# A nanobody against NanR, change by change

A histidine stands on a helix of NanR, a transcriptional regulator from Eubacteriales, with a glutamate one turn behind it and a lysine one turn ahead. The starting nanobody is modelled against this surface.

Target: MTIKKNLDIIVYEKIKDSLINGEYLPGVKISLDELAEKYGVSRTPVIQATKLLANERILDVKCNGSISVPQYNDKQIRDICTARMLVERFAVMEICDRKDREAVQILKESALLAADYYQQGDYLMFCKEDLHFHKAMVSMTENECLCDIFKSIQGRLLVAMKIALCPQPRLIKSSSNEHLELCERLGKFDKAGAVSLIERHIFSLRGKILELA

Starting binder: QVQLQESGGGLVQAGGSLRLSCAASGRTFDLDLMGWFRQAPGKEREFVAAIDWDNDRTYDADSVKGRFAISRDNAKNTVYLQMNSLKPEDTAVYYCAAGRNWVYYGRAKRYDYWGQGTQVTVSS

Backbone model:
Amino acid sequence: MTIKKNLDIIVYEKIKDSLINGEYLPGVKISLDELAEKYGVSRTPVIQATKLLANERILDVKCNGSISVPQYNDKQIRDICTARMLVERFAVMEICDRKDREAVQILKESALLAADYYQQGDYLMFCKEDLHFHKAMVSMTENECLCDIFKSIQGRLLVAMKIALCPQPRLIKSSSNEHLELCERLGKFDKAGAVSLIERHIFSLRGKILELA
Amino acid sequence: QVQLQESGGGLVQAGGSLRLSCAASGRTFDLDLMGWFRQAPGKEREFVAAIDWDNDRTYDADSVKGRFAISRDNAKNTVYLQMNSLKPEDTAVYYCAAGRNWVYYGRAKRYDYWGQGTQVTVSS
């Protein structure tokens, strides 16, 4: 159980890193045998890892067993951002309504770490910390249903953002500052200001992703 | 449905090192976070360190930062606390804890499962 689960998770993370680094183009088929060889493992942990990624909408697995990187059209990106906005604005409102000072401190720590990764040119870790920030914010609602919904949204957005982030680090620079600006509004429990910022943040990212299509 | 068992406590001289272990058994796939808390006599239980079960992200209390390191093995059923440069004020019962609320890692009330504790005594 534990050894197989360890390999499954290791392969899962390696595939995600490969996508963020642009090693596989959208729409490209991926061979299980190629992944097993690349990572020095048997087919079993690769099958399990790709099943996990398919459940998160990071990979497409077809009925014939073929695996591919999803390619999202303009409508699908807009749908993802609309759903994301509904969940994230609720989380922002909850933090402000509860006056949750610990939540603000935790989010600020994440925002500072992301900014550090960007300054170091570690865009892989920046992207991971960006996703962590938003996941943490939703998790602060302590609503398992919203957390499950957000996990599905975030997987799709990860794939879409990979296209935007790998070749264009300049486009993600504003995102590193926007998290700190949001934390400033949250620290004052400025609900209207915080909601406005998270909405602008999501609209800006949508525009950047669609511009690169 | 998750059981936690600590080991590795004992008596050590100031400046010394100890490594605590926490073996988890039962349905561990539901866990988001595992961590260590400690309680000195007459004091409140305090956060020491935690590790995110899914991605190995770690969190340390300021009082132990740079001296203690939390980690897990590849089996992901055991968590370790490496304690270096130990001080007499580190003397406490150390508790392993596990829970689902990874975000509020410093809040003991967010941990659902607890071990029985292991004594660490640091002599001057």

Numbering runs sequentially along each chain, without an antibody scheme. Every structure, gain and loss described here is a computational estimate, not a measurement.

The binder's CDR2 meets that histidine, H132, while CDR3 lies across the target's A136 and M140 and reaches an acidic rim of D100, E102, E109 and E142. Each round modifies the reference, meaning the best design so far.

## Round 1: R57H/Y104Q

The binder's R57 forms a salt bridge with the target's E129 and hydrogen-bonds to H132. Its Y104 hydrogen-bonds to target D100 and rests against E102, A103, I106, M140 and E142.

The pair is predicted to be strongly unfavorable for binding, and no reliable pose emerges. Histidine lacks arginine's reach and dependable charge, and glutamine lacks a ring, so either could be responsible.

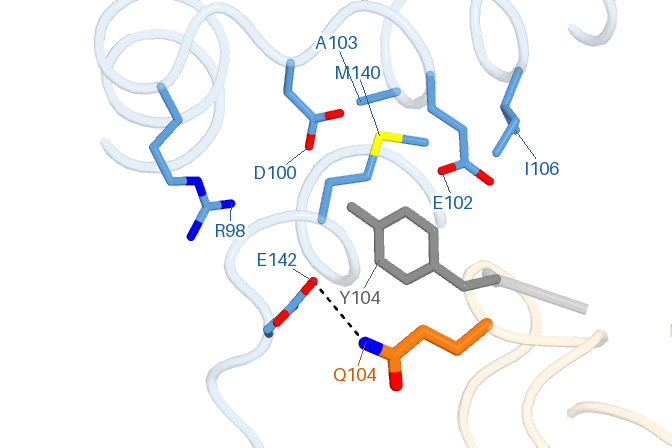
Y104Q beside target D100, A103, I106 and M140, with the old side chain gray, the new one orange and target residues blue. These views use one predicted model apiece and draw its polar contacts as dashes; the description keeps to bonds found in a majority of the models.

## Round 2: Y104I/Y105D

Y104 changes again, along with the binder's Y105, which hydrogen-bonds to target E109.

In the model, this variant engages the target far more weakly than the reference and cannot be placed with confidence. Isoleucine offers no hydrogen bond to D100, and aspartate probably brings an unwelcome charge toward E109.

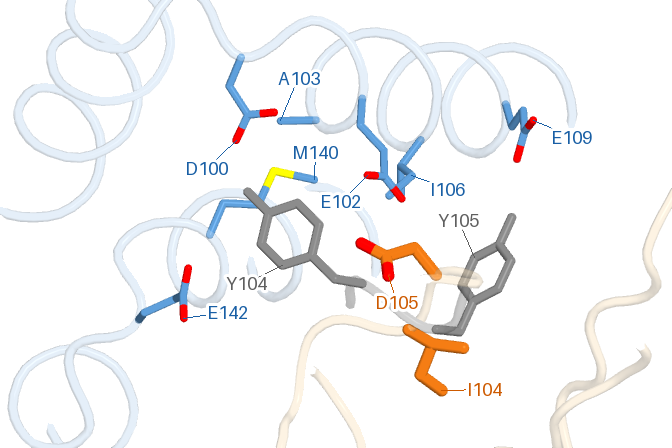
Y104I/Y105D, laid onto the earlier pose, near target D100, I106, E109 and M140.

## Round 3: D54R/R100H

The binder's D54 only grazes target I9 and E13, and its R100 has no lasting contact.

Should these changes be adopted, the target is expected to be held more weakly. The pose becomes uncertain, which such sparse original contacts do not explain.

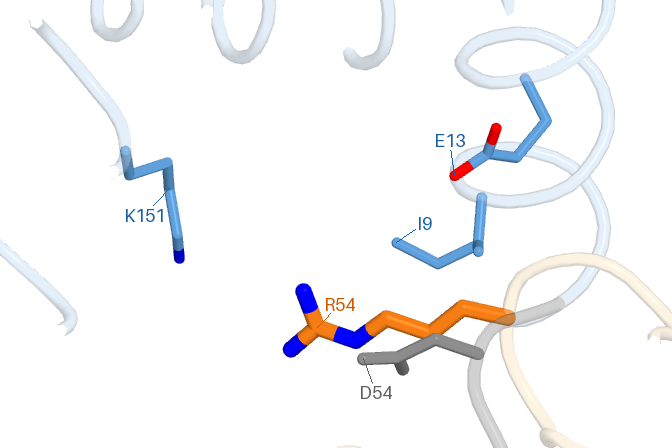
D54R with target I9, E13 and K151.

## Round 4: D52Y/V103A

The binder's D52 makes no steady contact, while its V103 sits against target A136, S139 and M140.

In silico, this looks like an upgrade, and it becomes the reference. The pose shifts: Y52 packs against H132, and the alanine keeps A136 and M140 while hydrogen-bonding to S139 through the backbone. Binder D32 gains a salt bridge with K135, though W102 leaves H132 and A136. A ring on the histidine and a smaller residue against the helix may allow a closer fit, but their contributions cannot be separated.

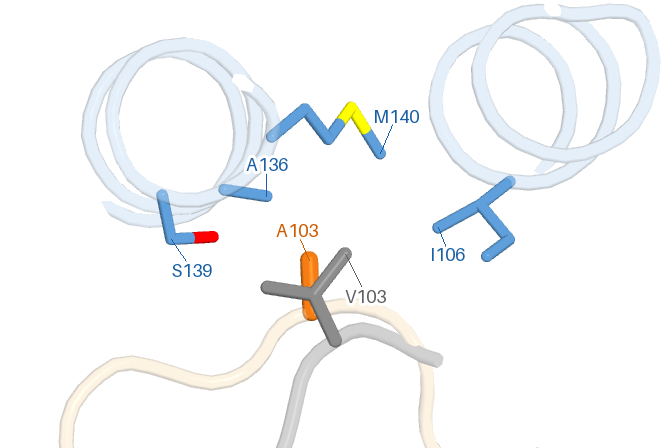
V103A with target I106, A136, S139 and M140.

## Round 5: D30R/R110K

The binder's D30 brushes target K151, and its R110 forms a salt bridge with E142.

The variant is predicted to outperform the reference and replaces it. K110 keeps the bridge, and R30 finds no steady partner. Binder Y59 gains a hydrogen bond to H132 and R57 packs against E129 and H132, while the D32 bridge lapses. The changed residues' own contacts offer no clear explanation.

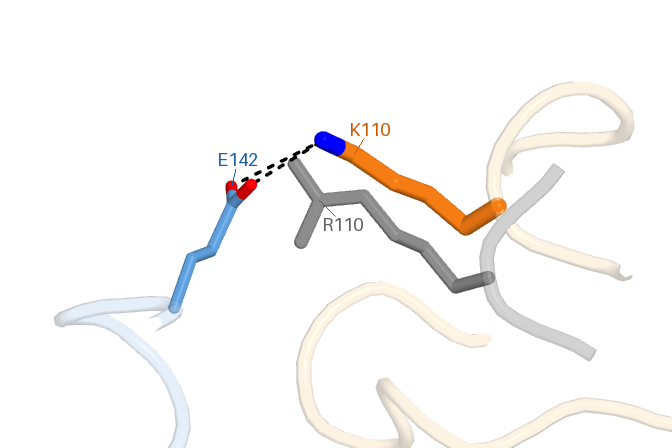
R110K beside target E142.

## Round 6: L33G/R100K

The binder's L33 has no steady target contact, and its R100 by now pairs with target E144.

The changes are computed to favor binding, and both are carried forward. K100 keeps E144, and G33 stays out of contact. The pose moves again: binder D32 regains K135, D54 trades K135 for a hydrogen bond and packing with H132, and R57 releases E129. Removing the leucine may let the loops settle differently, although the lysine could matter as well.

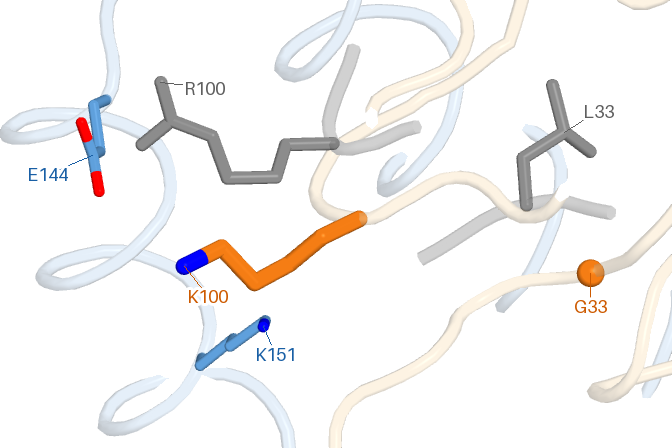
R100K/L33G with target E144 and K151.

## Round 7: N55D/G106R

The binder's N55 hydrogen-bonds to target E129 and leans on H132. Its G106 has no regular partner.

This variant is predicted to engage the target less strongly than the reference. R106 bridges to E109 and R57 to E129, but D55 scarcely reaches H132, and D54 loses it. Aspartate cannot donate asparagine's hydrogen bond and probably repels E129, and losing glycine may also strain CDR3.

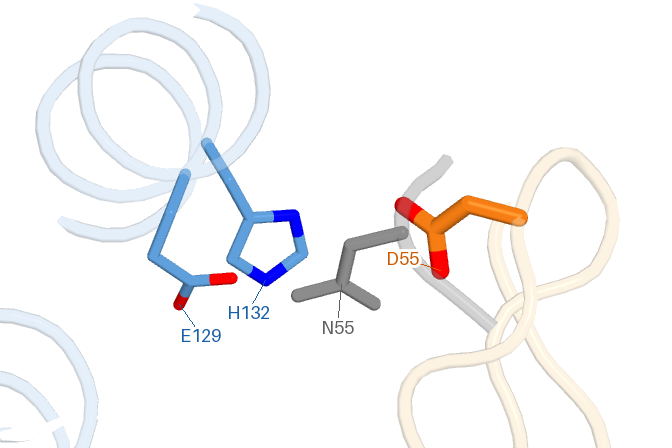
N55D with target E129 and H132.

## Round 8: R57Y/N101F

The binder's R57 now lies against target L113, while N101 touches C147 and hydrogen-bonds to K151.

With these changes, the modelled hold is much weaker. In a shifted pose, Y57 packs against K128, E129 and H132 and makes hydrogen bonds there, but F101 finds no partner. The D32–K135 and D54–H132 contacts disappear, and binder D56 approaches the like-charged target E13. The tyrosine's new contacts apparently cannot make up for this rearrangement.

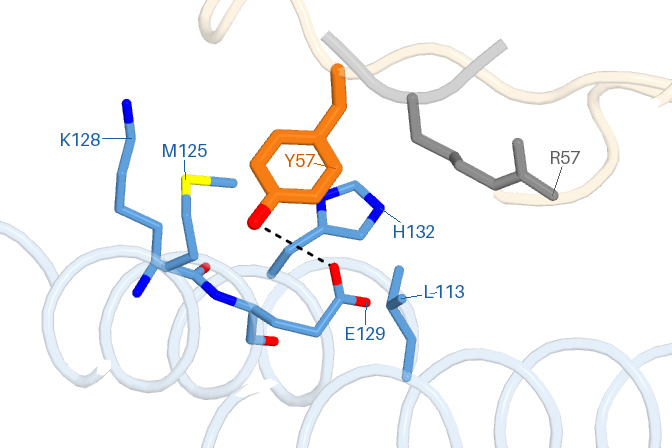
R57Y among target L113, M125, K128, E129 and H132.

## Round 9: Y104R/Y105E

The binder's Y104 still bonds to target D100 and covers E102, A103 and M140. Y105 rests on I106 and bonds to E109.

Computationally, this is a severe downgrade, with no trustworthy pose. Arginine might seem suited to the acidic rim, but it probably replaces the ring's packing poorly, and glutamate would face another acid in E109.

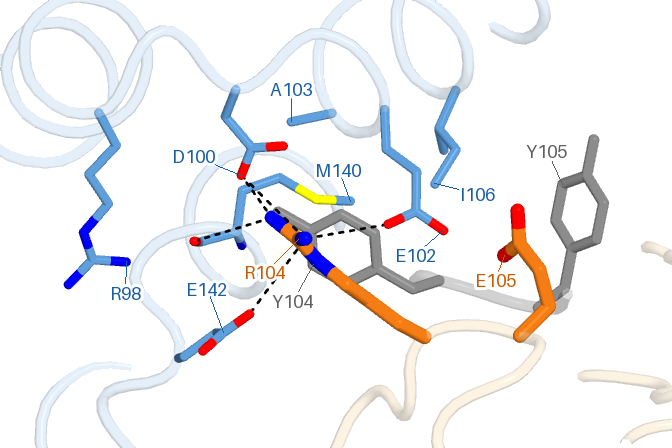
Y104R/Y105E near target D100, E102, I106 and M140.

## Round 10: R57Y/Y104K

These changes replace the binder's arginine on target L113 and its tyrosine between D100 and M140.

The variant is predicted to fall far short of the reference, and its placement is unresolved. R57Y still allowed a pose in round 8, which casts suspicion on the lysine without isolating it.

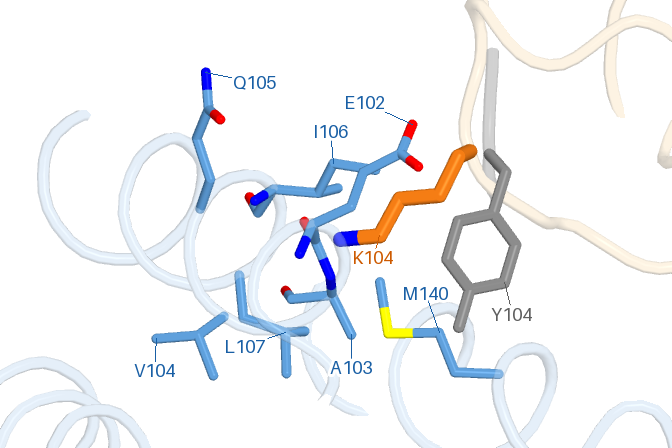
Y104K, laid onto the earlier pose, near target E102, A103, I106 and M140.

## Round 11: D54S/Y104N

The binder's D54 packs against and hydrogen-bonds to target H132, while Y104 spans D100 to M140.

The combination is computed to be highly unfavorable, again without a dependable pose. Both replacements can hydrogen-bond, but they may be too short to reach the same partners, and asparagine would leave nonpolar surface uncovered.

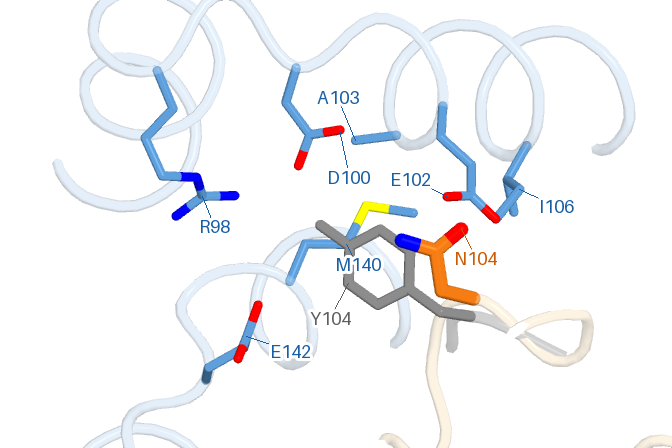
Y104N, laid onto the earlier pose, near target D100, A103, I106 and M140.

## Round 12: Y52G/K100T

The binder's Y52 packs against target H132, and K100 pairs with E144.

The modelled variant engages the target much less strongly than the reference. G52 makes no steady contact, and T100 has only a backbone hydrogen bond with K151. Giving up both the ring and the charge pair likely outweighs a new bridge from binder D54 to K135.

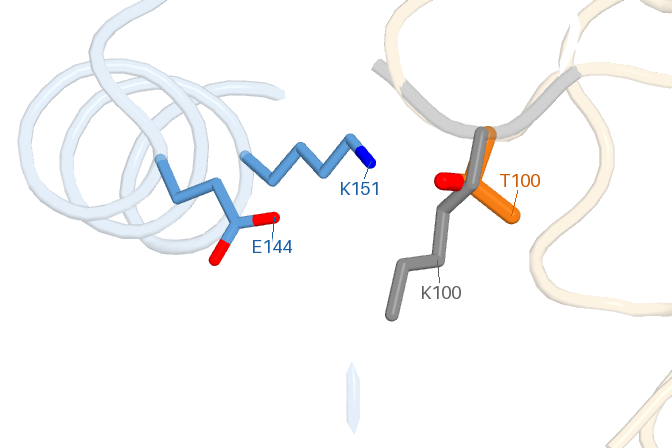
K100T with target E144 and K151.

## Round 13: R30Q/K100W

The binder's R30 skims target K151, and K100 supplies the E144 salt bridge.

If these are adopted, the predicted grip is far weaker. Q30 has no steady partner, and W100 lies against E144 without balancing its charge. As with threonine, the missing bridge is a plausible cause, though the binder also loses a positive charge at position 30.

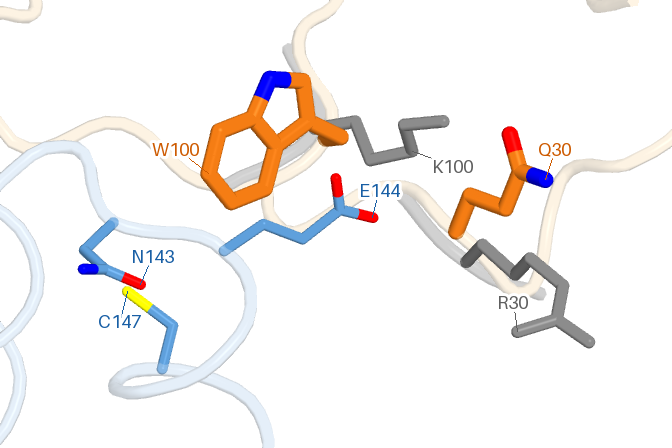
R30Q/K100W, with the old binder laid onto the new pose, near target N143, E144 and C147.

## Round 14: Y52D/D54N

The binder's Y52 and D54 both pack against target H132, and D54 also hydrogen-bonds to it.

In silico, this looks like a large step down. D52 hydrogen-bonds to H132, but N54 merely brushes K135, and binder N55 no longer packs against the histidine. One hydrogen bond seems a poor substitute for enclosing that ring.

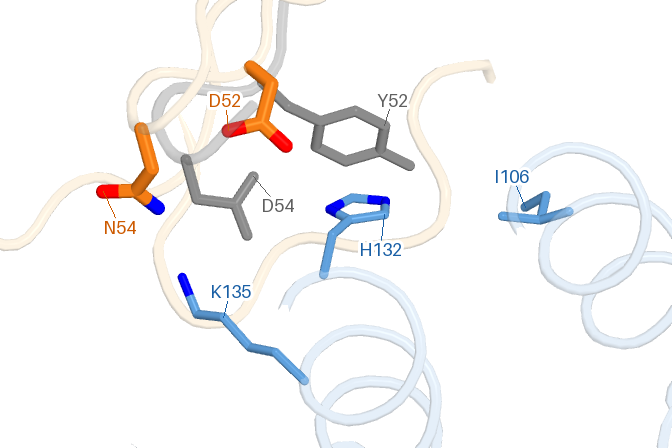
D54N/Y52D with target I106, H132 and K135.

## Round 15: Y52D/R107K

Y52 on target H132 is now changed together with the binder's R107, which packs against and pairs with target E102.

The variant is predicted to underperform the reference. K107 preserves both E102 interactions and D52 bonds to H132, but binder D54 and N55 lose their packing on the histidine. Because that packing also went in round 14, Y52D is the likelier cause.

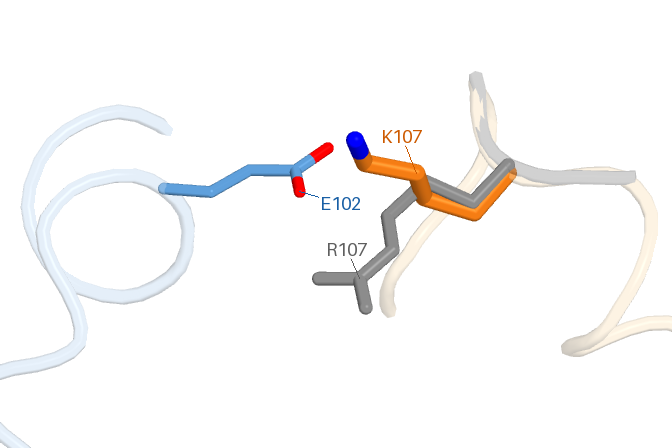
R107K beside target E102.

## What the predictions favor

The best design is the one from round 6, carrying D30R/L33G/D52Y/R100K/V103A/R110K. It is predicted to bind far better than the start, with a confidently modelled interface.

Final binder: QVQLQESGGGLVQAGGSLRLSCAASGRTFRLDGMGWFRQAPGKEREFVAAIYWDNDRTYDADSVKGRFAISRDNAKNTVYLQMNSLKPEDTAVYYCAAGKNWAYYGRAKKYDYWGQGTQVTVSS

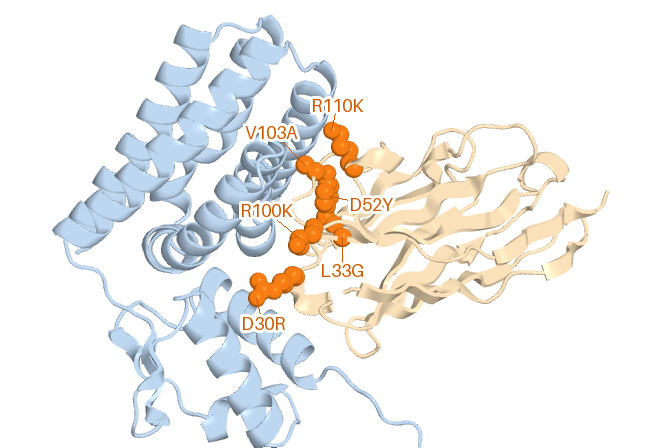
The final complex, with the target pale blue, the binder pale orange and side chains that differ from the start as orange spheres.

In CDR3, the predictions favor tyrosine at 104, combining packing on the target's A103 and M140 with a hydrogen bond to D100. Every replacement tried left the pose uncertain, although each came with a second change. Beside it, they favor Y105 against I106 and E109, a small residue at 103 against A136 and M140, and asparagine at 101 near C147 and K151.

Around the target's H132, the models prefer an aromatic ring at binder position 52, aspartate at 54 and a hydrogen-bond donor at 55 for E129, with the binder's D32 pairing with K135. Positive side chains at binder positions 100, 107 and 110 suit E144, E102 and E142, respectively.

The predictions argue against acids at binder positions 55 and 105, an uncharged residue at 100, and trading the rings at 52 or 104 for polar groups. New contacts elsewhere did not rescue any variant that loosened CDR2's modelled packing around H132.